The target is an ester cyclase from Solirubrobacterales: MSAPVHELLEAIGGRSRHRLGRITTPDVHWEDPLTAEPLVGAEALSDHLARFWAAFPDGRVERIGDVLTGGRHAAAPVLVRGTHTGETSAELPPTGKELAMHAILWCELDGSQPALVRRARAFFDPADAGRQLGVLPARGGVGERLLLMLQGFGLRSPRP

The starting binder is a nanobody, numbered sequentially along its chain: QVQLVQSGGGLVQAGGSLRLSCAASVRLSSIGLLGWYRQAPGKQRELVADILRSGRTYYADSGKGRFTISRDNAKNTVYLQMNRLKPEDTAVYYCHAELSEDPPKEAWGQGTQVTVSS

A model of the two together, with the target as the first chain:
Amino acid sequence: MSAPVHELLEAIGGRSRHRLGRITTPDVHWEDPLTAEPLVGAEALSDHLARFWAAFPDGRVERIGDVLTGGRHAAAPVLVRGTHTGETSAELPPTGKELAMHAILWCELDGSQPALVRRARAFFDPADAGRQLGVLPARGGVGERLLLMLQGFGLRSPRP
Amino acid sequence: QVQLVQSGGGLVQAGGSLRLSCAASVRLSSIGLLGWYRQAPGKQRELVADILRSGRTYYADSGKGRFTISRDNAKNTVYLQMNRLKPEDTAVYYCHAELSEDPPKEAWGQGTQVTVSS
Repeated sequence: MSAPVHELLEAIGGRSRHRLGRITTPDVHWEDPLTAEPLVGAEALSDHLARFWAAFPDGRVERIGDVLTGGRHAAAPVLVRGTHTGETSAELPPTGKELAMHAILWCELDGSQPALVRRARAFFDPADAGRQLGVLPARGGVGERLLLMLQGFGLRSPRP
Repeated sequence: QVQLVQSGGGLVQAGGSLRLSCAASVRLSSIGLLGWYRQAPGKQRELVADILRSGRTYYADSGKGRFTISRDNAKNTVYLQMNRLKPEDTAVYYCHAELSEDPPKEAWGQGTQVTVSS
């Protein structure tokens, strides 16, 4: 059951919408800390990933440990590296800083043969990534403490 | 820079079989996706089958159950075995490769005519 995780990592790293569509169910669900709601389908996932690769044109995804499997699930530890040389939005110019982001890619497989990815979730620390890029305050500083206090009071965007 | 050289094809009677070959100028292990497309007169080019570097295959409905895509890494060649051919399968068939580069680069074969007589 590890082959679909390897194929998913190759499709992500290769920036291939076509390969993503071959290894995922038509209604694949993707979540990560930057998604407000689950993304549905390979096209939504590909568009989401494309924004990241636009910001980090030299970006790479490397598996850095064994794939762990159990039942219809698999998880892989990965390292995402790149240099922030592309634009992410009109309000965030390229910082020129390097990113080294540890993540866990978790997948749920369907029952087909060969199995397809029906759900995937990436777990990483977006605040750490923001600090590496210089767009968030240093860890343990006054700015971080203030940010955590605001989040602790539920001052994030409202949920429906 | 990647070259795809096709062989096979030709005229075949309905119900017959043909095997198309496509030799790559680079190792197949460096190619993320290989496939076959076809284009009939007056129609758009359409996917027939593809195969990932991992060996995972996909078949369009038009050839599902009749066509088999395979690869031979030692010969740097991808094949399309076409069985139980129908006149509707008449088209120019093109080999296609998507390289594992960013953004992915594509290469196309020269095309080969397949004609299925009724």

All structures and binding outcomes described here come from computation, not measurement.

The first step makes two substitutions in the binder, R56G in CDR2 and P104Q in CDR3. Placed in the starting design, which serves as the reference until a variant beats it, they seem strongly unfavorable to predicted binding. In the reference, R56 forms a salt bridge with target E7, rests against I23 and P114, and hydrogen bonds to the backbone of A115, while binder P104 only grazes target G14 and R15. The variant cannot be placed reliably on the target. Losing the arginine is the likelier cause, since glycine has no side chain to do its work, but the substitutions are not tested apart.

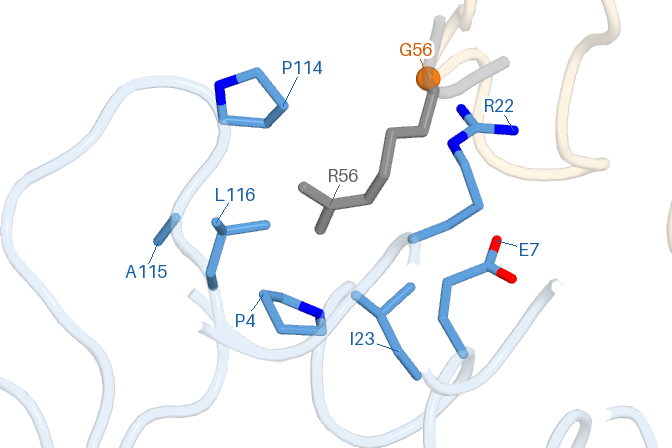
R56G near target E7, I23, P114 and A115, with the old side chain gray, the new residue orange and target residues blue. These views use one predicted model apiece and draw its polar contacts as dashes; only those that persist from model to model count as bonds in the text.

The next step combines G32Y in CDR1 with S100W in CDR3. According to the prediction, they make the binder far worse at holding the target. Both original residues are small and only brush target R19, and with aromatic rings in their places no dependable complex emerges. A light contact need not mean there is a cavity to fill, and these rings may simply lack room.

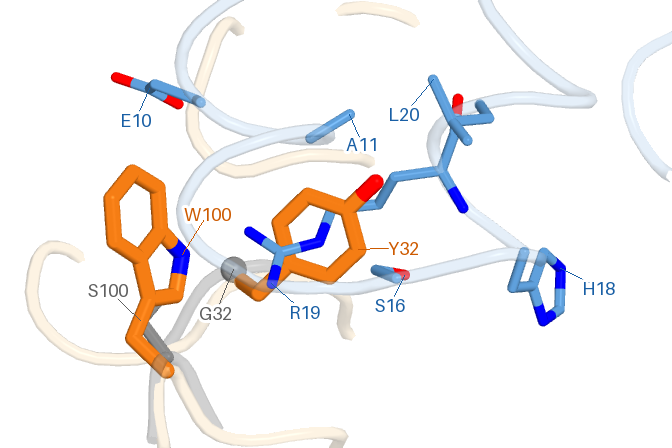
G32Y and S100W laid onto the reference pose, near target E10, S16, H18 and R19.

For binding to the target, G32D together with Y58F in CDR2 is predicted to be highly detrimental. In the reference, binder G32 lies beside target R19 and binder Y58 leans on target R22, but the variant's position is too uncertain to read contacts from. Aspartate adds bulk and charge where there was no side chain, and phenylalanine removes a hydroxyl. Either could be responsible.

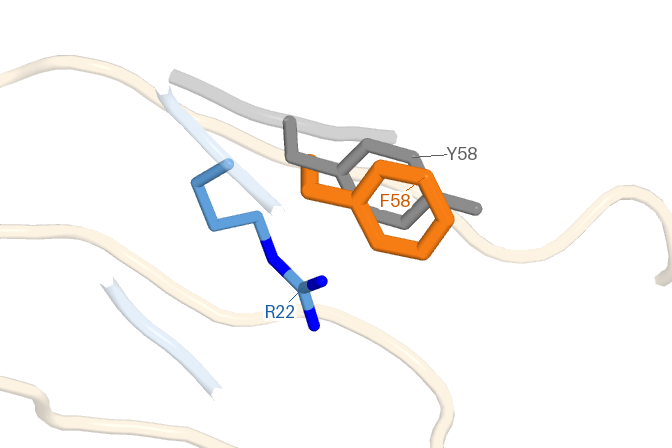
Y58F beside target R22.

Here is how the variant with Y58H and the CDR3 substitution P103G fares: it is predicted to bind better. H58 keeps the packing against target R22 and adds a hydrogen bond, which an uncharged histidine ring can accept from arginine. P103 had no lasting contact, whereas G103 makes a backbone-to-backbone hydrogen bond with target G13, perhaps because glycine frees the loop to bend. Nearby, binder S100 gains a backbone hydrogen bond to target R19, and binder D102 loses its packing and salt bridge with target R15. Either substitution could account for the gain, and both enter the reference.

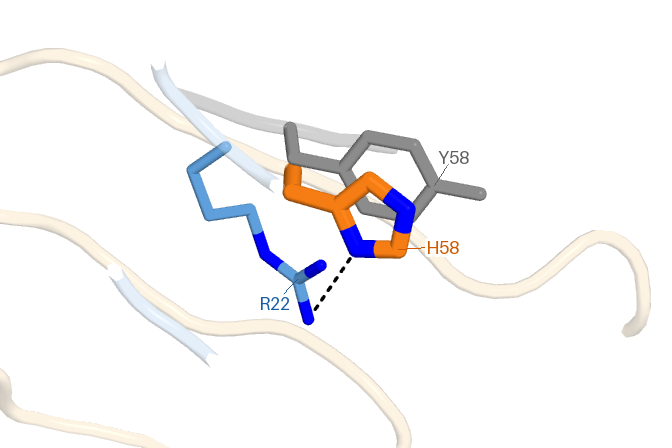
Y58H beside target R22.

Once S54T and R56K are in CDR2, affinity is expected to be lower. T54 touches target E7 and P114 but lacks serine's hydrogen bond to E7. K56 lies against target P114 and L116, without arginine's links to E7, I23 and A115. Around them, binder L52 reaches target I23, and binder R53 pairs with target E7 but comes close to the like charge of R19. Target R19 also loses its bonds to binder E98 and S100. Even conservative substitutions, it appears, can rearrange a polar network, and these are not kept.

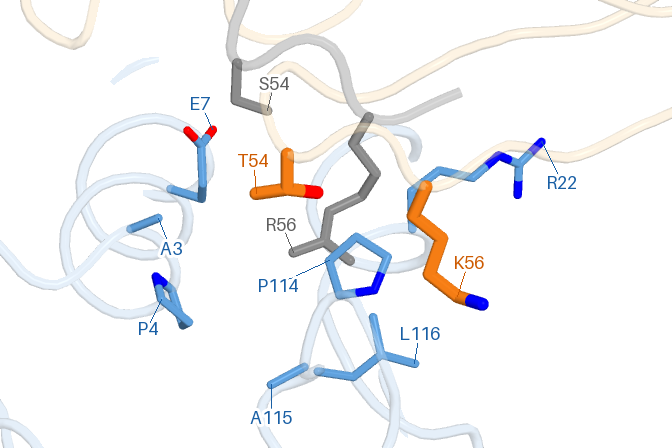
S54T and R56K near target E7, P114 and L116.

The modelled effect of E98Y, in CDR3, is a large reduction in target engagement. E98 hydrogen bonds to target S16 and forms a salt bridge with R19, and with tyrosine there the prediction finds no trustworthy arrangement. Because this substitution comes alone, the loss can be assigned to it. A bulky neutral ring is probably a poor replacement for a carboxylate facing an arginine.

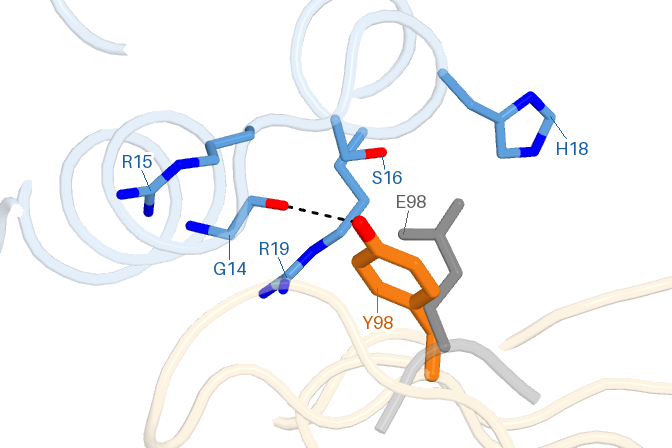
E98Y near target R15, S16, H18 and R19.

It seems that S100R and D102P, placed in CDR3 of the reference, are favorable to predicted binding. S100 offered a backbone hydrogen bond to target R19, while the longer, positive R100 forms a salt bridge with target E10. D102, which by now pairs with target R60, gives way to a proline that sits against target R15 and R60, and binder P104 loses contact with R15. The new charge pair, a stiffer loop or both may explain the gain. The two substitutions are carried forward.

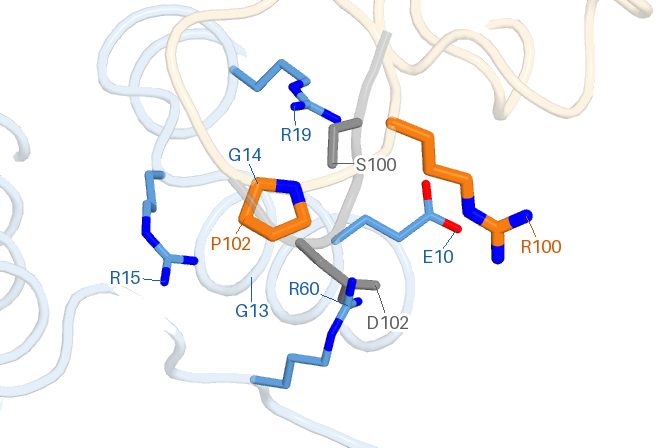
S100R and D102P near target E10, R15, R19 and R60.

According to the prediction, L33S in CDR1 makes the binder better at holding the target. Leucine lay against target H18 and R19, and serine touches only R19, so the contacts do not explain the improvement. One possibility is that a small polar residue fits this polar patch more comfortably than a branched hydrophobic one. L33S joins the reference.

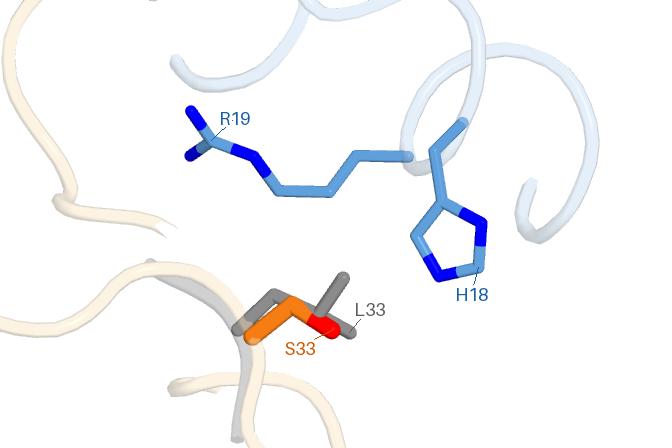
L33S beside target H18 and R19.

For binding to the target, E101G in CDR3 is computed to be detrimental. Glutamate only skims target G14, and glycine makes similarly faint contact with G13 and G14. The losses fall on its neighbors: binder R100 gives up the backbone hydrogen bond it makes to target R19 in the current reference, and binder P102 comes away from target R15. Glycine may loosen the loop that positions them, so the reference keeps E101.

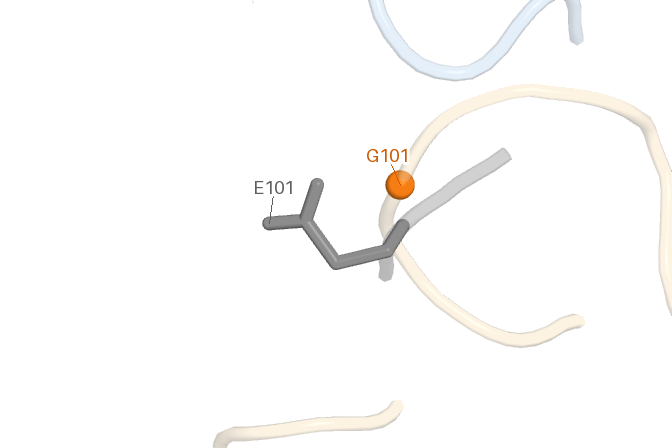
E101G, with no target residue close enough to be drawn.

Now take E101G together with L34M in CDR1: this variant is predicted to bind far worse. Neither leucine nor methionine at position 34 holds a steady contact with the target. G101 again just grazes target G13 and G14, and binder R100 again loses its backbone bond to target R19. The drop is larger than with E101G alone, which suggests an added cost from L34M, though the contacts do not show why.

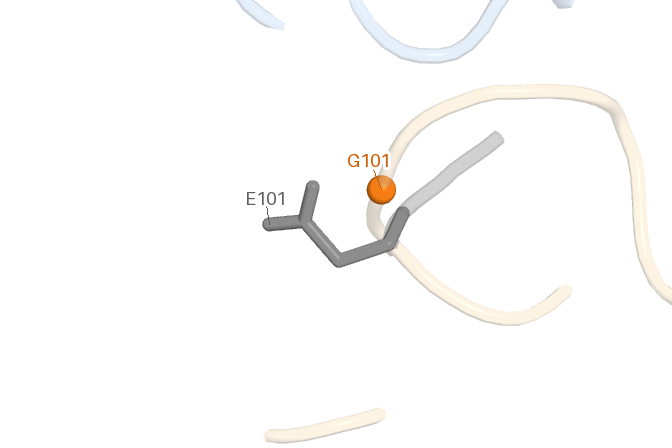
E101G in the double variant, with no target residue near enough to show.

Once L52N is in CDR2, affinity is expected to be much lower. L52 rests on target R19, and the asparagine variant settles into no convincing complex. Arginine is charged at its tip, but its carbon stem and flat face offer surfaces for nonpolar packing. Leucine probably uses these in a way that the similarly sized but polar asparagine cannot.

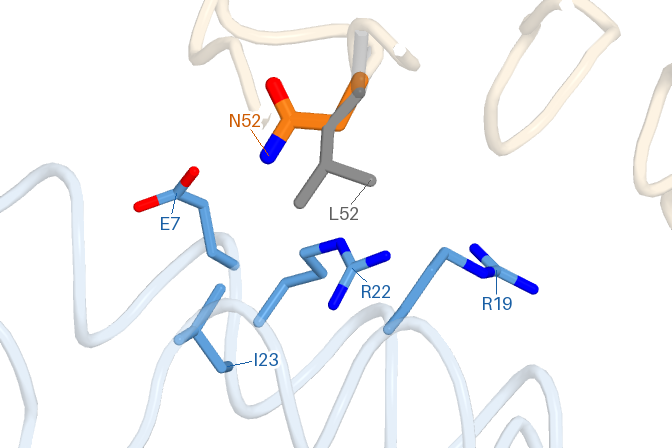
L52N laid onto the reference pose, near target E7, R19, R22 and I23.

With H58A, predicted target engagement is reduced relative to the reference. At this stage H58 lies against target R22 without the hydrogen bond seen earlier. Alanine still touches R22, and binder T57 even gains a backbone hydrogen bond to it. A plausible reading is that a methyl group covers less of the arginine than the ring does, and the new bond fails to make up the difference.

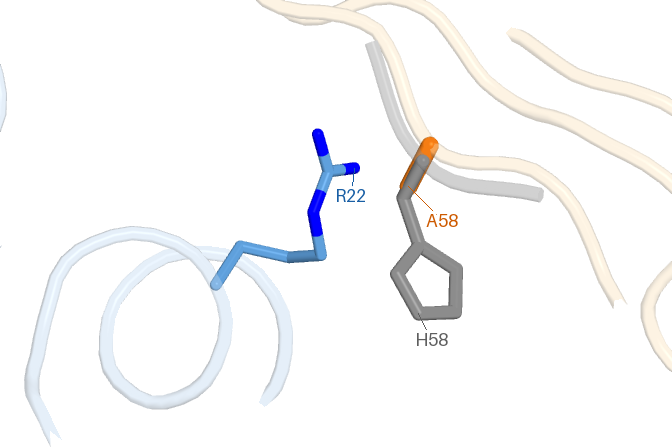
H58A beside target R22.

It seems that R53G in CDR2, combined with E101G, is unfavorable to predicted binding. R53 forms a salt bridge with target E10, whereas G53 has no persistent contact. G101 once more lies at the edge of target G13 and G14, and the backbone bond from binder R100 to target R19 disappears. The result resembles E101G alone, so this pair cannot establish a cost for R53G.

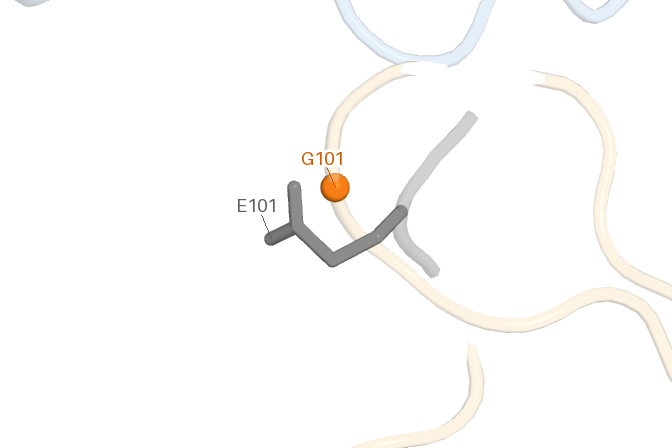
E101G, shown without target residues because none lies close enough.

According to the prediction, R53G alone makes the binder about as good at holding the target as before. The salt bridge with target E10 goes, and binder L52 gains contact with target R22. That contact may compensate, or the bridge may be dispensable because binder R100 also pairs with E10. This points to E101G as the source of the previous step's loss. With no gain, the reference keeps R53.

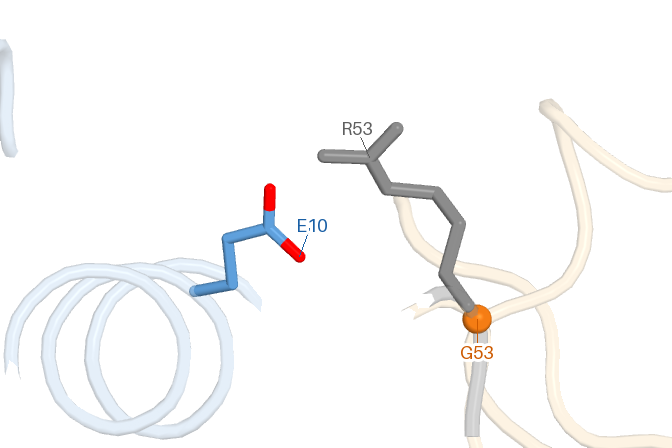
R53G beside target E10.

For binding to the target, G32R with P102R is predicted to be severely detrimental. Binder G32 sits at the edge of target R19 and binder P102 lies against target G14 and R15, but the variant yields no reliable complex. Adding long positive side chains beside target arginines could cause both crowding and repulsion, although the share of each substitution is unknown.

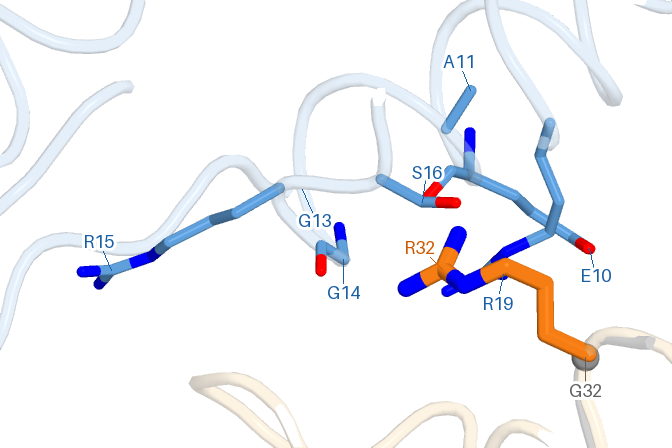
G32R laid onto the reference pose, near target E10, G14, R15 and R19.

As for the H58L variant, it is modelled as binding far worse. Leucine contacts target R22 as histidine does, while binder L52 gains packing with R22 and binder R56 with target E7. These contacts do not account for the loss. Since the smaller alanine also falls short, the position may favor a flat, polar ring over an aliphatic side chain.

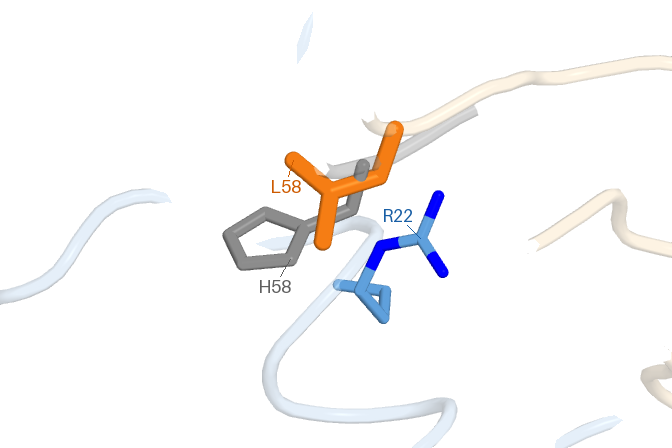
H58L beside target R22.

Once R56N and P102D are in the sequence, affinity is expected to fall steeply. N56 makes a backbone hydrogen bond to target R22 in place of arginine's contacts with E7, I23, P114 and A115. D102 trades proline's packing against target G14 and R15 for a salt bridge with R60. New contacts from binder S54, R100 and P104, to target E7, E10 and R15 respectively, do not rescue the variant. Both substitutions remove packing, so both may contribute.

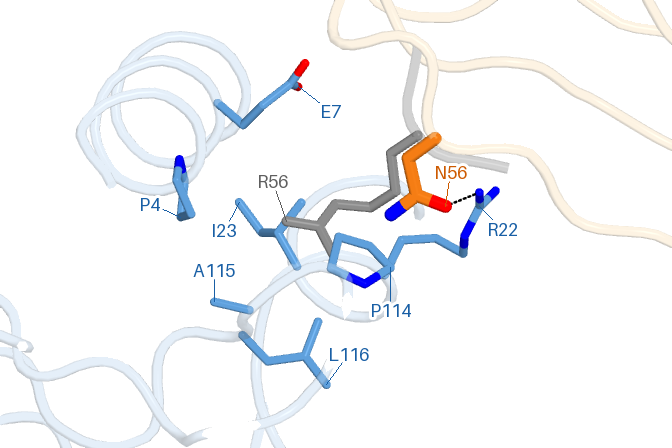
R56N near target E7, R22, I23, P114 and A115.

The computed effect of G32E with R56F is greatly reduced target engagement. No credible complex is found, so only the old contacts can guide an explanation. Glutamate might be expected to attract target R19, which G32 lightly touches, but there may be no space for it. Phenylalanine could in principle lie against target I23 and P114, yet it cannot supply arginine's bonds to E7 and A115. Neither substitution is kept.

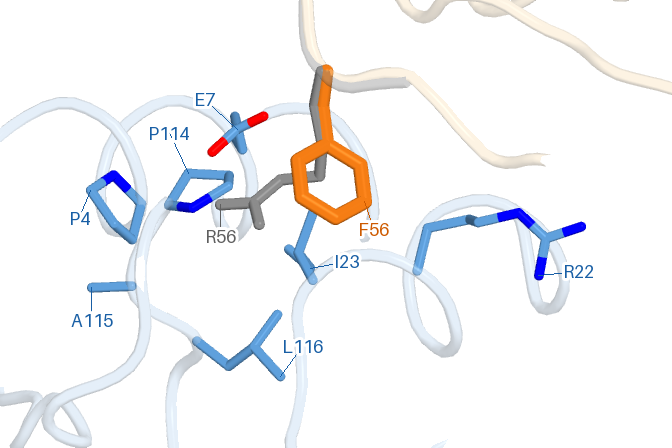
R56F laid onto the reference pose, near target E7, I23, P114 and A115.

The best design overall carries L33S, Y58H, S100R, D102P and P103G. It is predicted to bind far better than the starting nanobody, with a confidently modelled interface.

Its sequence is: QVQLVQSGGGLVQAGGSLRLSCAASVRLSSIGSLGWYRQAPGKQRELVADILRSGRTHYADSGKGRFTISRDNAKNTVYLQMNRLKPEDTAVYYCHAELREPGPKEAWGQGTQVTVSS

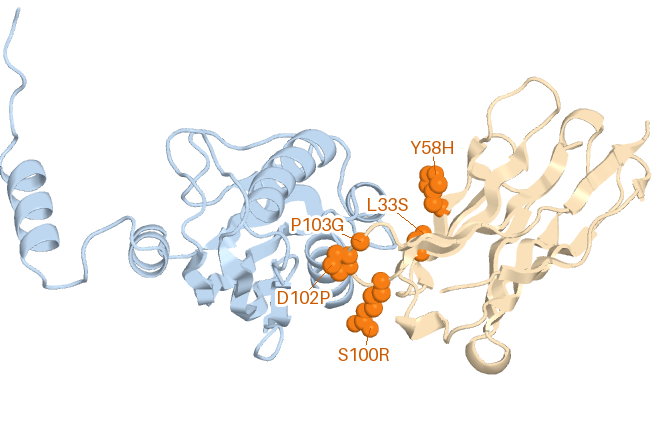
The whole final complex, with the target pale blue, the binder pale orange and the side chains that differ from the start as orange spheres.

The predictions favor a binder that meets this target's exposed charges with opposite charges and packs closely along its arginines. In CDR2, that means an acid at position 50 for target H18 and R22, leucine at 52 against R19, serine at 54 to hydrogen bond with E7, and histidine at 58 against R22. Arginine at 56 ties together target E7, I23, P114 and A115. In CDR3, the predictions favor glutamate at 98 for target S16 and R19, arginine at 100 for E10, proline at 102 against G14 and R15, and glycine at 103, although those three substitutions arrived in paired steps. Binder L99 and R100 add backbone hydrogen bonds to target R19, and in CDR1 serine does better than leucine at 33. Binder R53 appears dispensable.

The clearest things to avoid in the binder are asparagine at 52, alanine or leucine at 58, tyrosine at 98 and glycine at 101, where a residue with hardly any contact seems to support its neighbors. Every variant replacing G32 or R56 also fares worse in the predictions, as does the one replacing L34. Each of those carries a second substitution, but the cautious choice is to keep these residues.